# Mutating a minibinder against a bacterial universal stress protein

The target was a bacterial universal stress protein.

Target sequence: MRVQYILVPVDFSPDAEQALDDAIALGQVFQARLSLLHVVSLPGFTEVNLSAYSQKLENSARQQMETYQQRVTHAGLPSETQVIHGDPYRSIVQAATDQPVDLIIMGTHGRTGIPHLLIGSVAERVVRLAPCPVLVTRCPKDQAPLQVGGVPS

Starting binder: EEEEEEEEIIYVTVEKGGREMILAFNLDNEEQRALALKILHEIAIRFGLSDEEILKNKAFRKLLKALAGRAEVEVEVDDDDNIRIRVSRFRRR

In silico complex, binder last:
């Protein structure tokens, strides 16, 4: 039993940055492929041009995803990226169900997460519904990153 | 079917120096248990334990064996500012 395929849902928050770092480090150990996923979730109907707004969000996400993928490539790991529209937790669970995902690595909070909670609502639902283990990470607010013995991150 | 307890999602929290990782997995799923043990080992390395330190750490080895045996365990690996590993269970009703 091996970890060969890691799904990394990202929303470009500090917690997502930490999740990517952790996924790269673990991916290097397991020699696993990383699948980077961003789910574009439309706000309520607060925008005048919903279709144009949705396209703008998707284009921005694709640009940021390229930056994330470059970091994975520089770490020597195979990867793919996906930008899709939908509900975050349902889309994440569906992606892990439709592909042979062995591990999901994601942040504890998204851009709208509640401070001081152990895990955010999206991560909590993914944990309950995912067909594989879920590693939830958090970016330290006021502390230096941990020094990883023998493995740079 | 209701012959046994419900599926349990186990949350294993690994914390050091304000850095926190939480591994969640289905305790009743043999495949997920096996993956979780391997993942927890690598998380300990990422928190700064060398392979040699991990092999010498009796409490960490006991925790890994307990997870493989489906034991409910709370382990605090002494107070030398070390890794604090807490196992918790979520039970459905």
């Amino acid at each position: 039993m091996r970890v060969q395929y890691i799904l990394v849902p990202v929303d470009f928050s500090p917690d997502a940055e930490q999740a990517l770092d952790d996924a790269i480090a673990l991916g290097q150990v397991f020699q696993a492929r990383l699948s980077l996923l961003h789910v574009v979730s439309l706000p309520g109907f607060t925008e005048v041009n919903l279709s144009a707004y949705s396209q703008k969000l998707e284009n921005s996400a694709r640009q940021q995803m390229e930056t994330y993928q470059q970091r994975v490539t520089h770490a020597g790991l195979p990867s793919e990226t996906q930008v899709i529209h939908g509900d975050p937790y349902r889309s994440i669970v569906q992606a892990a169900t439709d592909q042979p995902v062995d591990l999901i690595i994601m942040g504890t909070h998204g851009r709208t997460g509640i401070p001081h909670l152990l895990i955010g609502s999206v991560a909590e639902r993914v944990v309950r519904l995912a067909p594989c283990p879920v590693l939830v990470t958090r970016c330290p607010k006021d502390q230096a990153p941990l020094q990883v013995g023998g493995v740079p991150s | 079917e209701e012959e046994e307890e419900e599926e349990e999602i186990i949350y294993v929290t690994v914390e050091k120096g304000g850095r926190e990782m939480i591994l969640a997995f289905n305790l009743d799923n043999e495949e997920q248990r096996a993956l979780a043990l391997k993942i927890l080992h690598e998380i300990a390395i990422r928190f700064g334990l060398s392979d040699e330190e991990i092999l010498k750490n009796k409490a960490f080895r006991k925790l890994l064996k307990a997870l493989a045996g489906r034991a409910e365990v709370e382990v605090e690996v002494d107070d030398d500012d070390n890794i604090r590993i807490r196992v918790s269970r979520f039970r459905r009703r």

All structures and effects on binding described here came from computation, not experiment.

## L35V and R46Q

L35V and R46Q, both in the binder's first helix, seemed not to matter for predicted binding. L35 had packed against target M1, R2 and P133, and the shorter valine lost R2. R46 had formed a salt bridge with target D22, whereas the neutral glutamine only grazed target A25, L26 and V29. That ion pair appeared dispensable, and the starting design remained the incumbent.

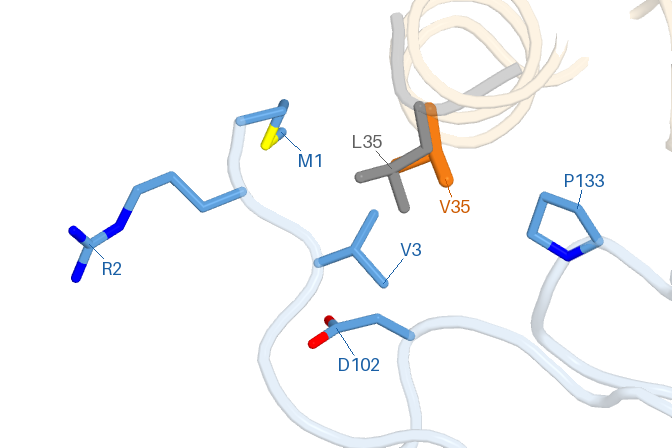
L35V among target M1, R2, V3, D102 and P133, with the old side chain gray, the new one orange and target residues blue. The close-ups each come from a single predicted structure, whose polar contacts are dashed; some don't hold up in repeat predictions, and the text doesn't count them.

## R19N and A34L

The model indicated that R19N with A34L left the interface about as strong as before. In the binder's second strand, N19 gave up the arginine's salt bridge to target D22 and merely brushed target P140. In the helix, leucine packed on target M1, which alanine had scarcely reached, while binder E31 came close to the like-charged target D102. These changes may have cancelled or each been minor, and neither mutation was kept.

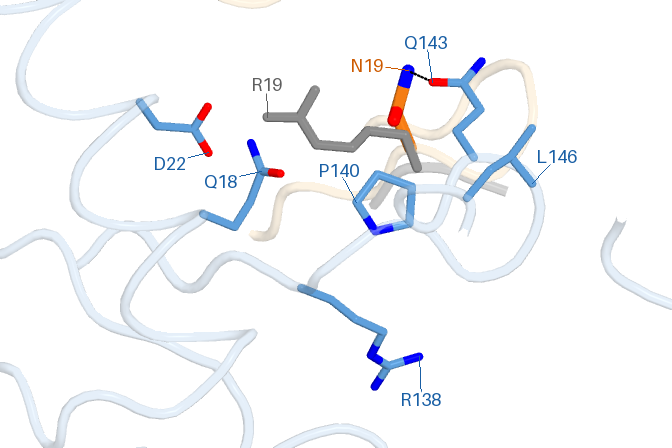
R19N near target Q18, D22, R138 and P140.

## M21I and F47Y

The M21I, F47Y variant was predicted to engage the target less strongly than the incumbent. M21, in the second strand, had lain against target D22 and L135, but the branched isoleucine reached only L135. Binder Q32 also lost its hydrogen bond to the backbone of target P131. Helix position 47 made no steady contact with either ring, so lost reach at 21 was a plausible but unisolated cause. The pair was discarded.

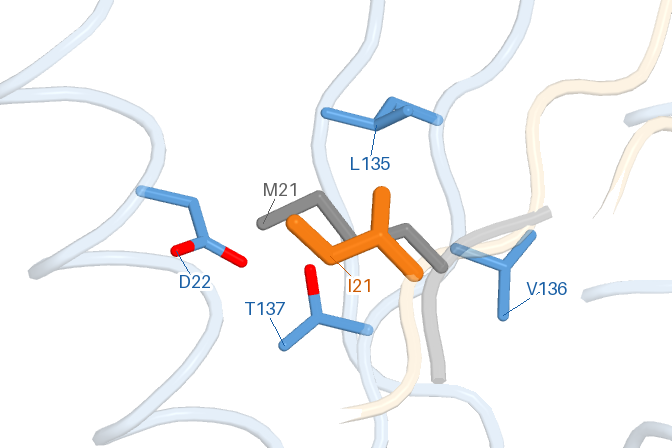
M21I beside target D22, L135, V136 and T137.

## F25Q and I43V

The expected effect of F25Q and I43V on affinity was severely detrimental. F25 in the second strand had packed on target P133, and I43 in the helix on target L135. The variant could not be placed on the target with confidence, so its contacts were unknown. Making one hydrophobic side chain polar and shortening another may have undermined the interface or the binder's own fold. The incumbent stood.

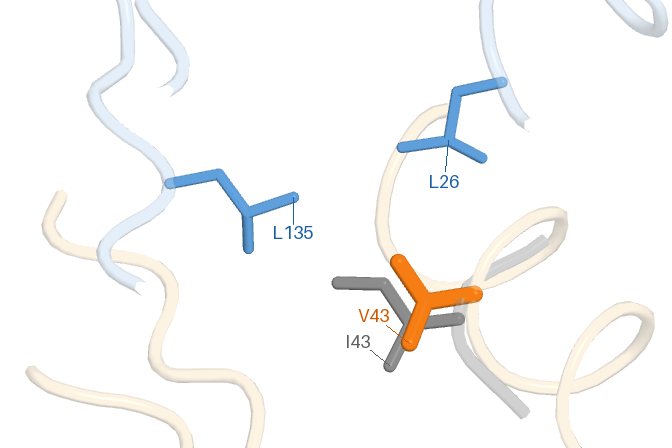
I43V with target L26 and L135.

## E20Q and G48Q

With E20Q and G48Q, the modelled complex stayed about as stable, although the pose shifted. E20, in the second strand, had held target R138 through both a salt bridge and a backbone hydrogen bond. Glutamine kept only the backbone bond, which needs no charge. Loop position 48 had no steady contact before or after, and the pair was not adopted.

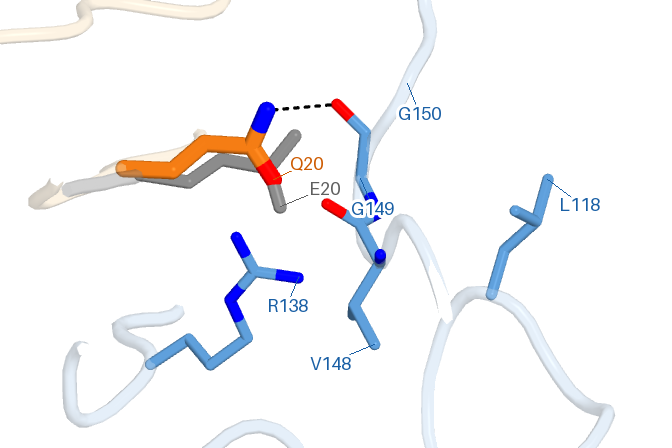
E20Q near target L118 and R138.

## N82G and R92Y

N82G and R92Y, in the binder's fourth strand, seemed to help predicted binding. Position 82 stayed clear of the target. R92 had made no steady contact, but tyrosine packed on target R128, plausibly because an aromatic ring can lie against an arginine that another positive charge would repel. Binder Y11 also gained target L117 and binder L35 gained target D102, while binder E20 lost its backbone bond to target R138. Neither mutation was tested alone, and both entered the new incumbent.

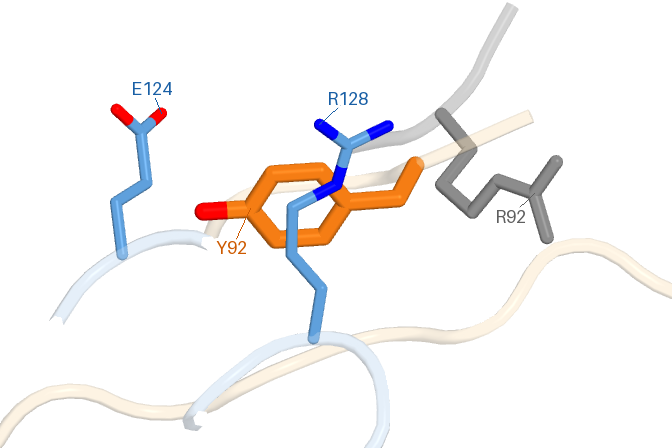
R92Y beside target E124 and R128, with the old binder laid onto the new pose.

## I39L and I43M

According to the model, the helix mutations I39L and I43M weakened the interface. I39 had fitted against target V3, L103 and P133, whereas leucine kept L103 and traded the others for F30. M43 packed on target L135 as isoleucine had. Binder E20 regained its backbone bond to target R138, but binder L35 lost target D102. Both replacements were hydrophobic, suggesting that shape also mattered on this nonpolar patch. The isoleucines stayed.

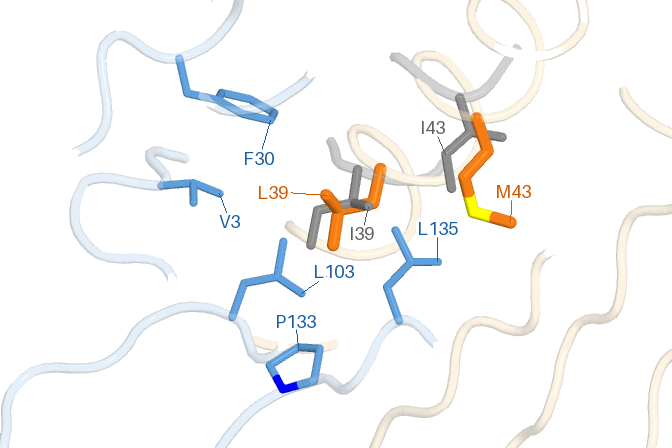
I39L and I43M against target V3, F30, L103, P133 and L135.

## M21Q and L23F

The variant carrying M21Q and L23F in the second strand was computed to engage the target far less strongly than the incumbent. Q21 replaced methionine's packing on target D22 with a hydrogen bond and still touched target L135. F23 extended leucine's contact with target L135 to P133 and V134, while binder E31 lost target M1. A polar amide beside a hydrophobic patch, or a ring too bulky for the space, could have outweighed the added contacts. Both were dropped.

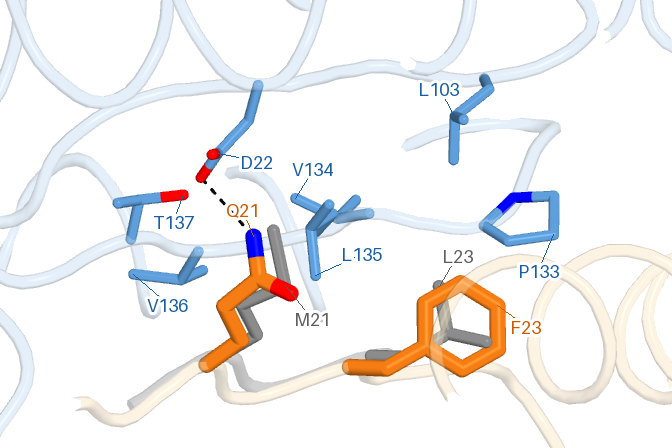
M21Q and L23F facing target D22, L103 and the stretch from P133 to T137.

## I22R and E31D

No appreciable effect on affinity was expected from I22R and E31D. Arginine kept the second strand's backbone hydrogen bond to target V136, an interaction that does not involve the side chain. In the helix, the shorter D31 still packed on target M1. Binder Y11 lost target L117 at no evident net cost, and the incumbent was unchanged.

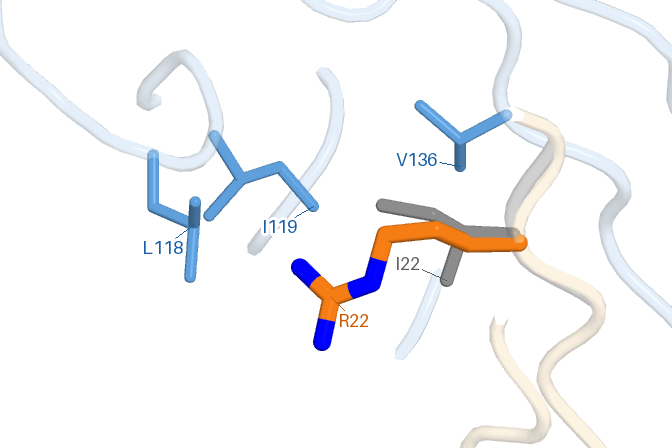
I22R near target L118, I119 and V136.

## K38Y and Y92W

Owing to K38Y and Y92W together, the modelled complex weakened. In the helix, K38 had hydrogen-bonded to the backbone of target M1, and tyrosine instead packed on target M1, R2, V3 and F30. In the fourth strand, tryptophan lay on target E124 rather than R128. Binder R19, E31 and L35 lost their contacts with target D22, M1 and D102, respectively. The larger rings may have disturbed neighbouring interactions, and neither was retained.

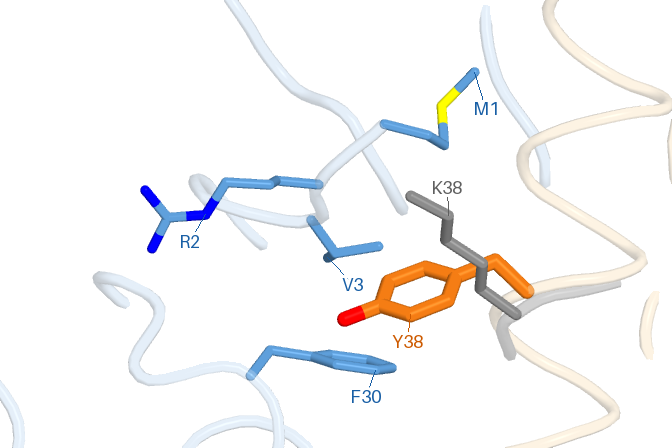
K38Y beside target M1, R2, V3 and F30.

## E20A and I22F

E20A and I22F, in the second strand, seemed to hurt predicted binding badly. Alanine exchanged the salt bridge with target R138 for a backbone bond. F22 kept the backbone bond to target V136 and added packing on target I119 and V136, while binder L35 lost target D102. The same salt bridge had been lost harmlessly with E20Q, so suspicion fell on the rigid ring or on alanine's poorer suitability for a strand. The contacts did not settle the question, and the incumbent remained.

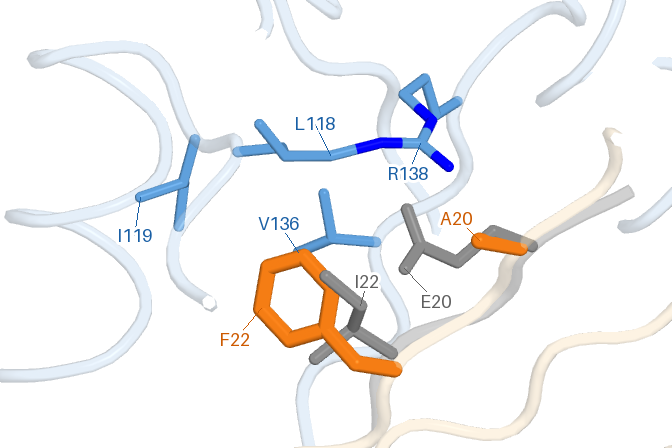
I22F and E20A with target L118, I119, V136 and R138.

## Q32R and K38H

The model had Q32R and K38H, both in the helix, greatly weakening the interface. Q32 had packed on target C132 and P133. Arginine hydrogen-bonded to the backbone of target A130 and P131 and packed on P131 and C132, but left P133. H38 lay on target F30 without lysine's bond to target M1. Binder Y11 lost target L117, and binder E31 lost target M1. The new hydrogen bonds apparently did not repay the disrupted fit, and the design was set aside.

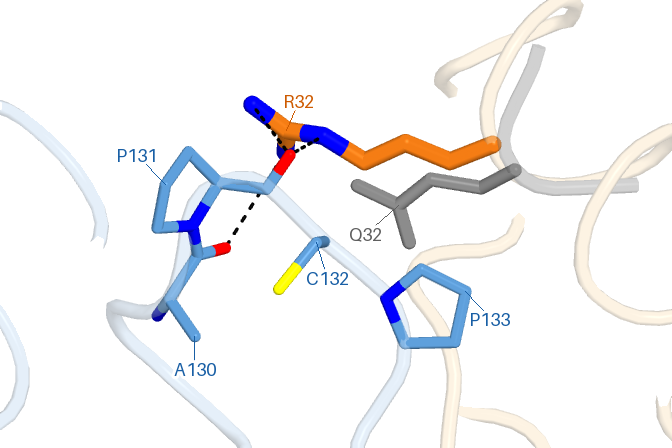
Q32R at the target loop formed by A130, P131, C132 and P133.

## I22V and F25W

The I22V, F25W variant was predicted to engage the target about as strongly as the incumbent. Valine preserved the backbone bond to target V136, and tryptophan packed on target P133 as phenylalanine had. Both strand mutations conserved the side chain's character, branched at 22 and aromatic at 25. Neither was carried forward.

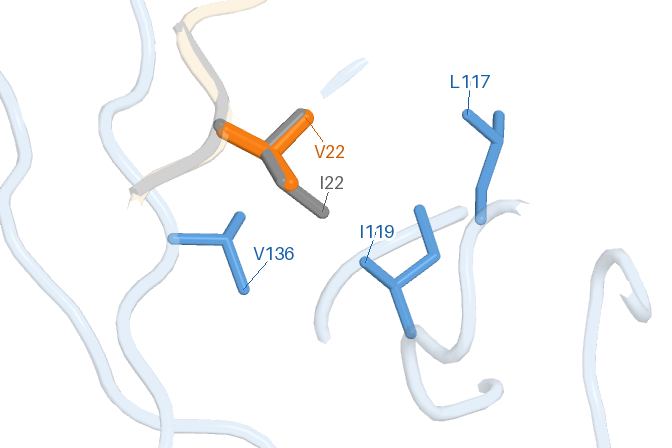
I22V near target L117, I119 and V136.

## E42Q and I45K

The expected effect of the helix mutations E42Q and I45K on affinity was beneficial. Q42 packed on target V29 and F30 just as glutamate had, and position 45 made no steady contact with either side chain, so the contacts did not explain the gain. A neutral amide may be easier to place against nonpolar residues than a carboxylate, and both mutations made an acidic binder less negative. The pair joined the incumbent.

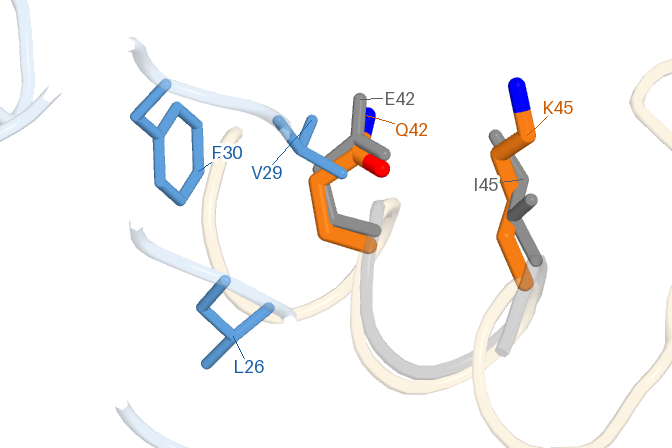
E42Q and I45K, with target L26, V29 and F30.

## K38L and D79E

With K38L and D79E, the computed complex held much as before. In this incumbent, helix residue K38 only skimmed target M1 and F30, and leucine packed on M1. Position 79, in the third strand, had no steady contact either way. Binder I9 gained target V127, while binder R19, M21 and L35 lost target P140, T137 and R2, respectively. The mutations were not kept.

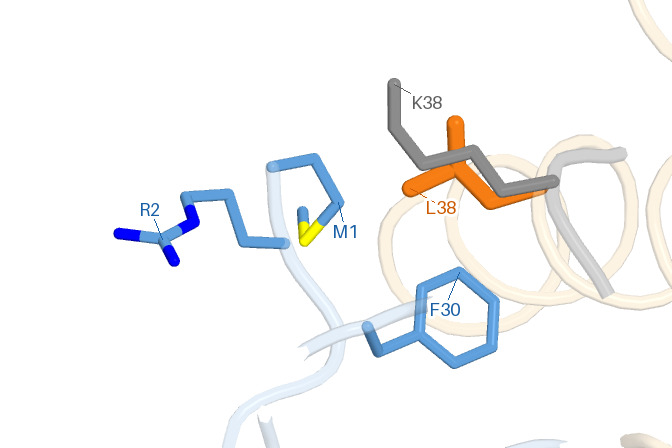
K38L near target M1, R2 and F30.

## The final design

The best design carried N82G, R92Y, E42Q and I45K. It was predicted to bind better than the starting design, through a confidently modelled interface.

Final binder: EEEEEEEEIIYVTVEKGGREMILAFNLDNEEQRALALKILHQIAKRFGLSDEEILKNKAFRKLLKALAGRAEVEVEVDDDDGIRIRVSRFRYR

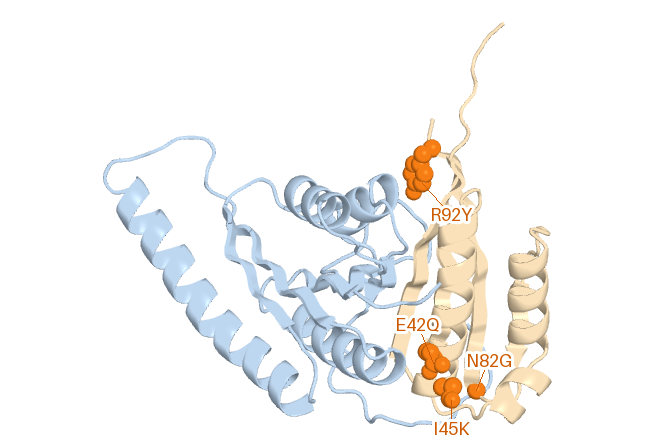
The final complex, with the target pale blue, the binder pale orange and side chains that differ from the start as orange spheres.

## What the target wants from a binder

The predictions favored a binder strand paired, backbone to backbone, with target V134 and V136 through binder positions 24 and 22. Around it, binder M21, L23, F25, I39 and I43 covered target L103, P133 and L135, and binder Y11 and A24 met target V127. Because mutations came in pairs, individual preferences remained inferences. They pointed to methionine at binder position 21, leucine at 23, an aromatic ring at 25, glutamine at 32 and isoleucines at 39 and 43. Both predicted gains put a neutral residue in place of a charged one at a contact: binder Y92 against target R128, and binder Q42 against target V29 and F30.

The salt bridges from binder positions 19, 20 and 46 each appeared expendable, and binder position 22 accepted valine or arginine. The models argued against polar replacements at binder positions 21 and 25, reshaping the helix isoleucines, and new rings at 22, 23 or 38, where additional contacts did not bring stronger predicted binding.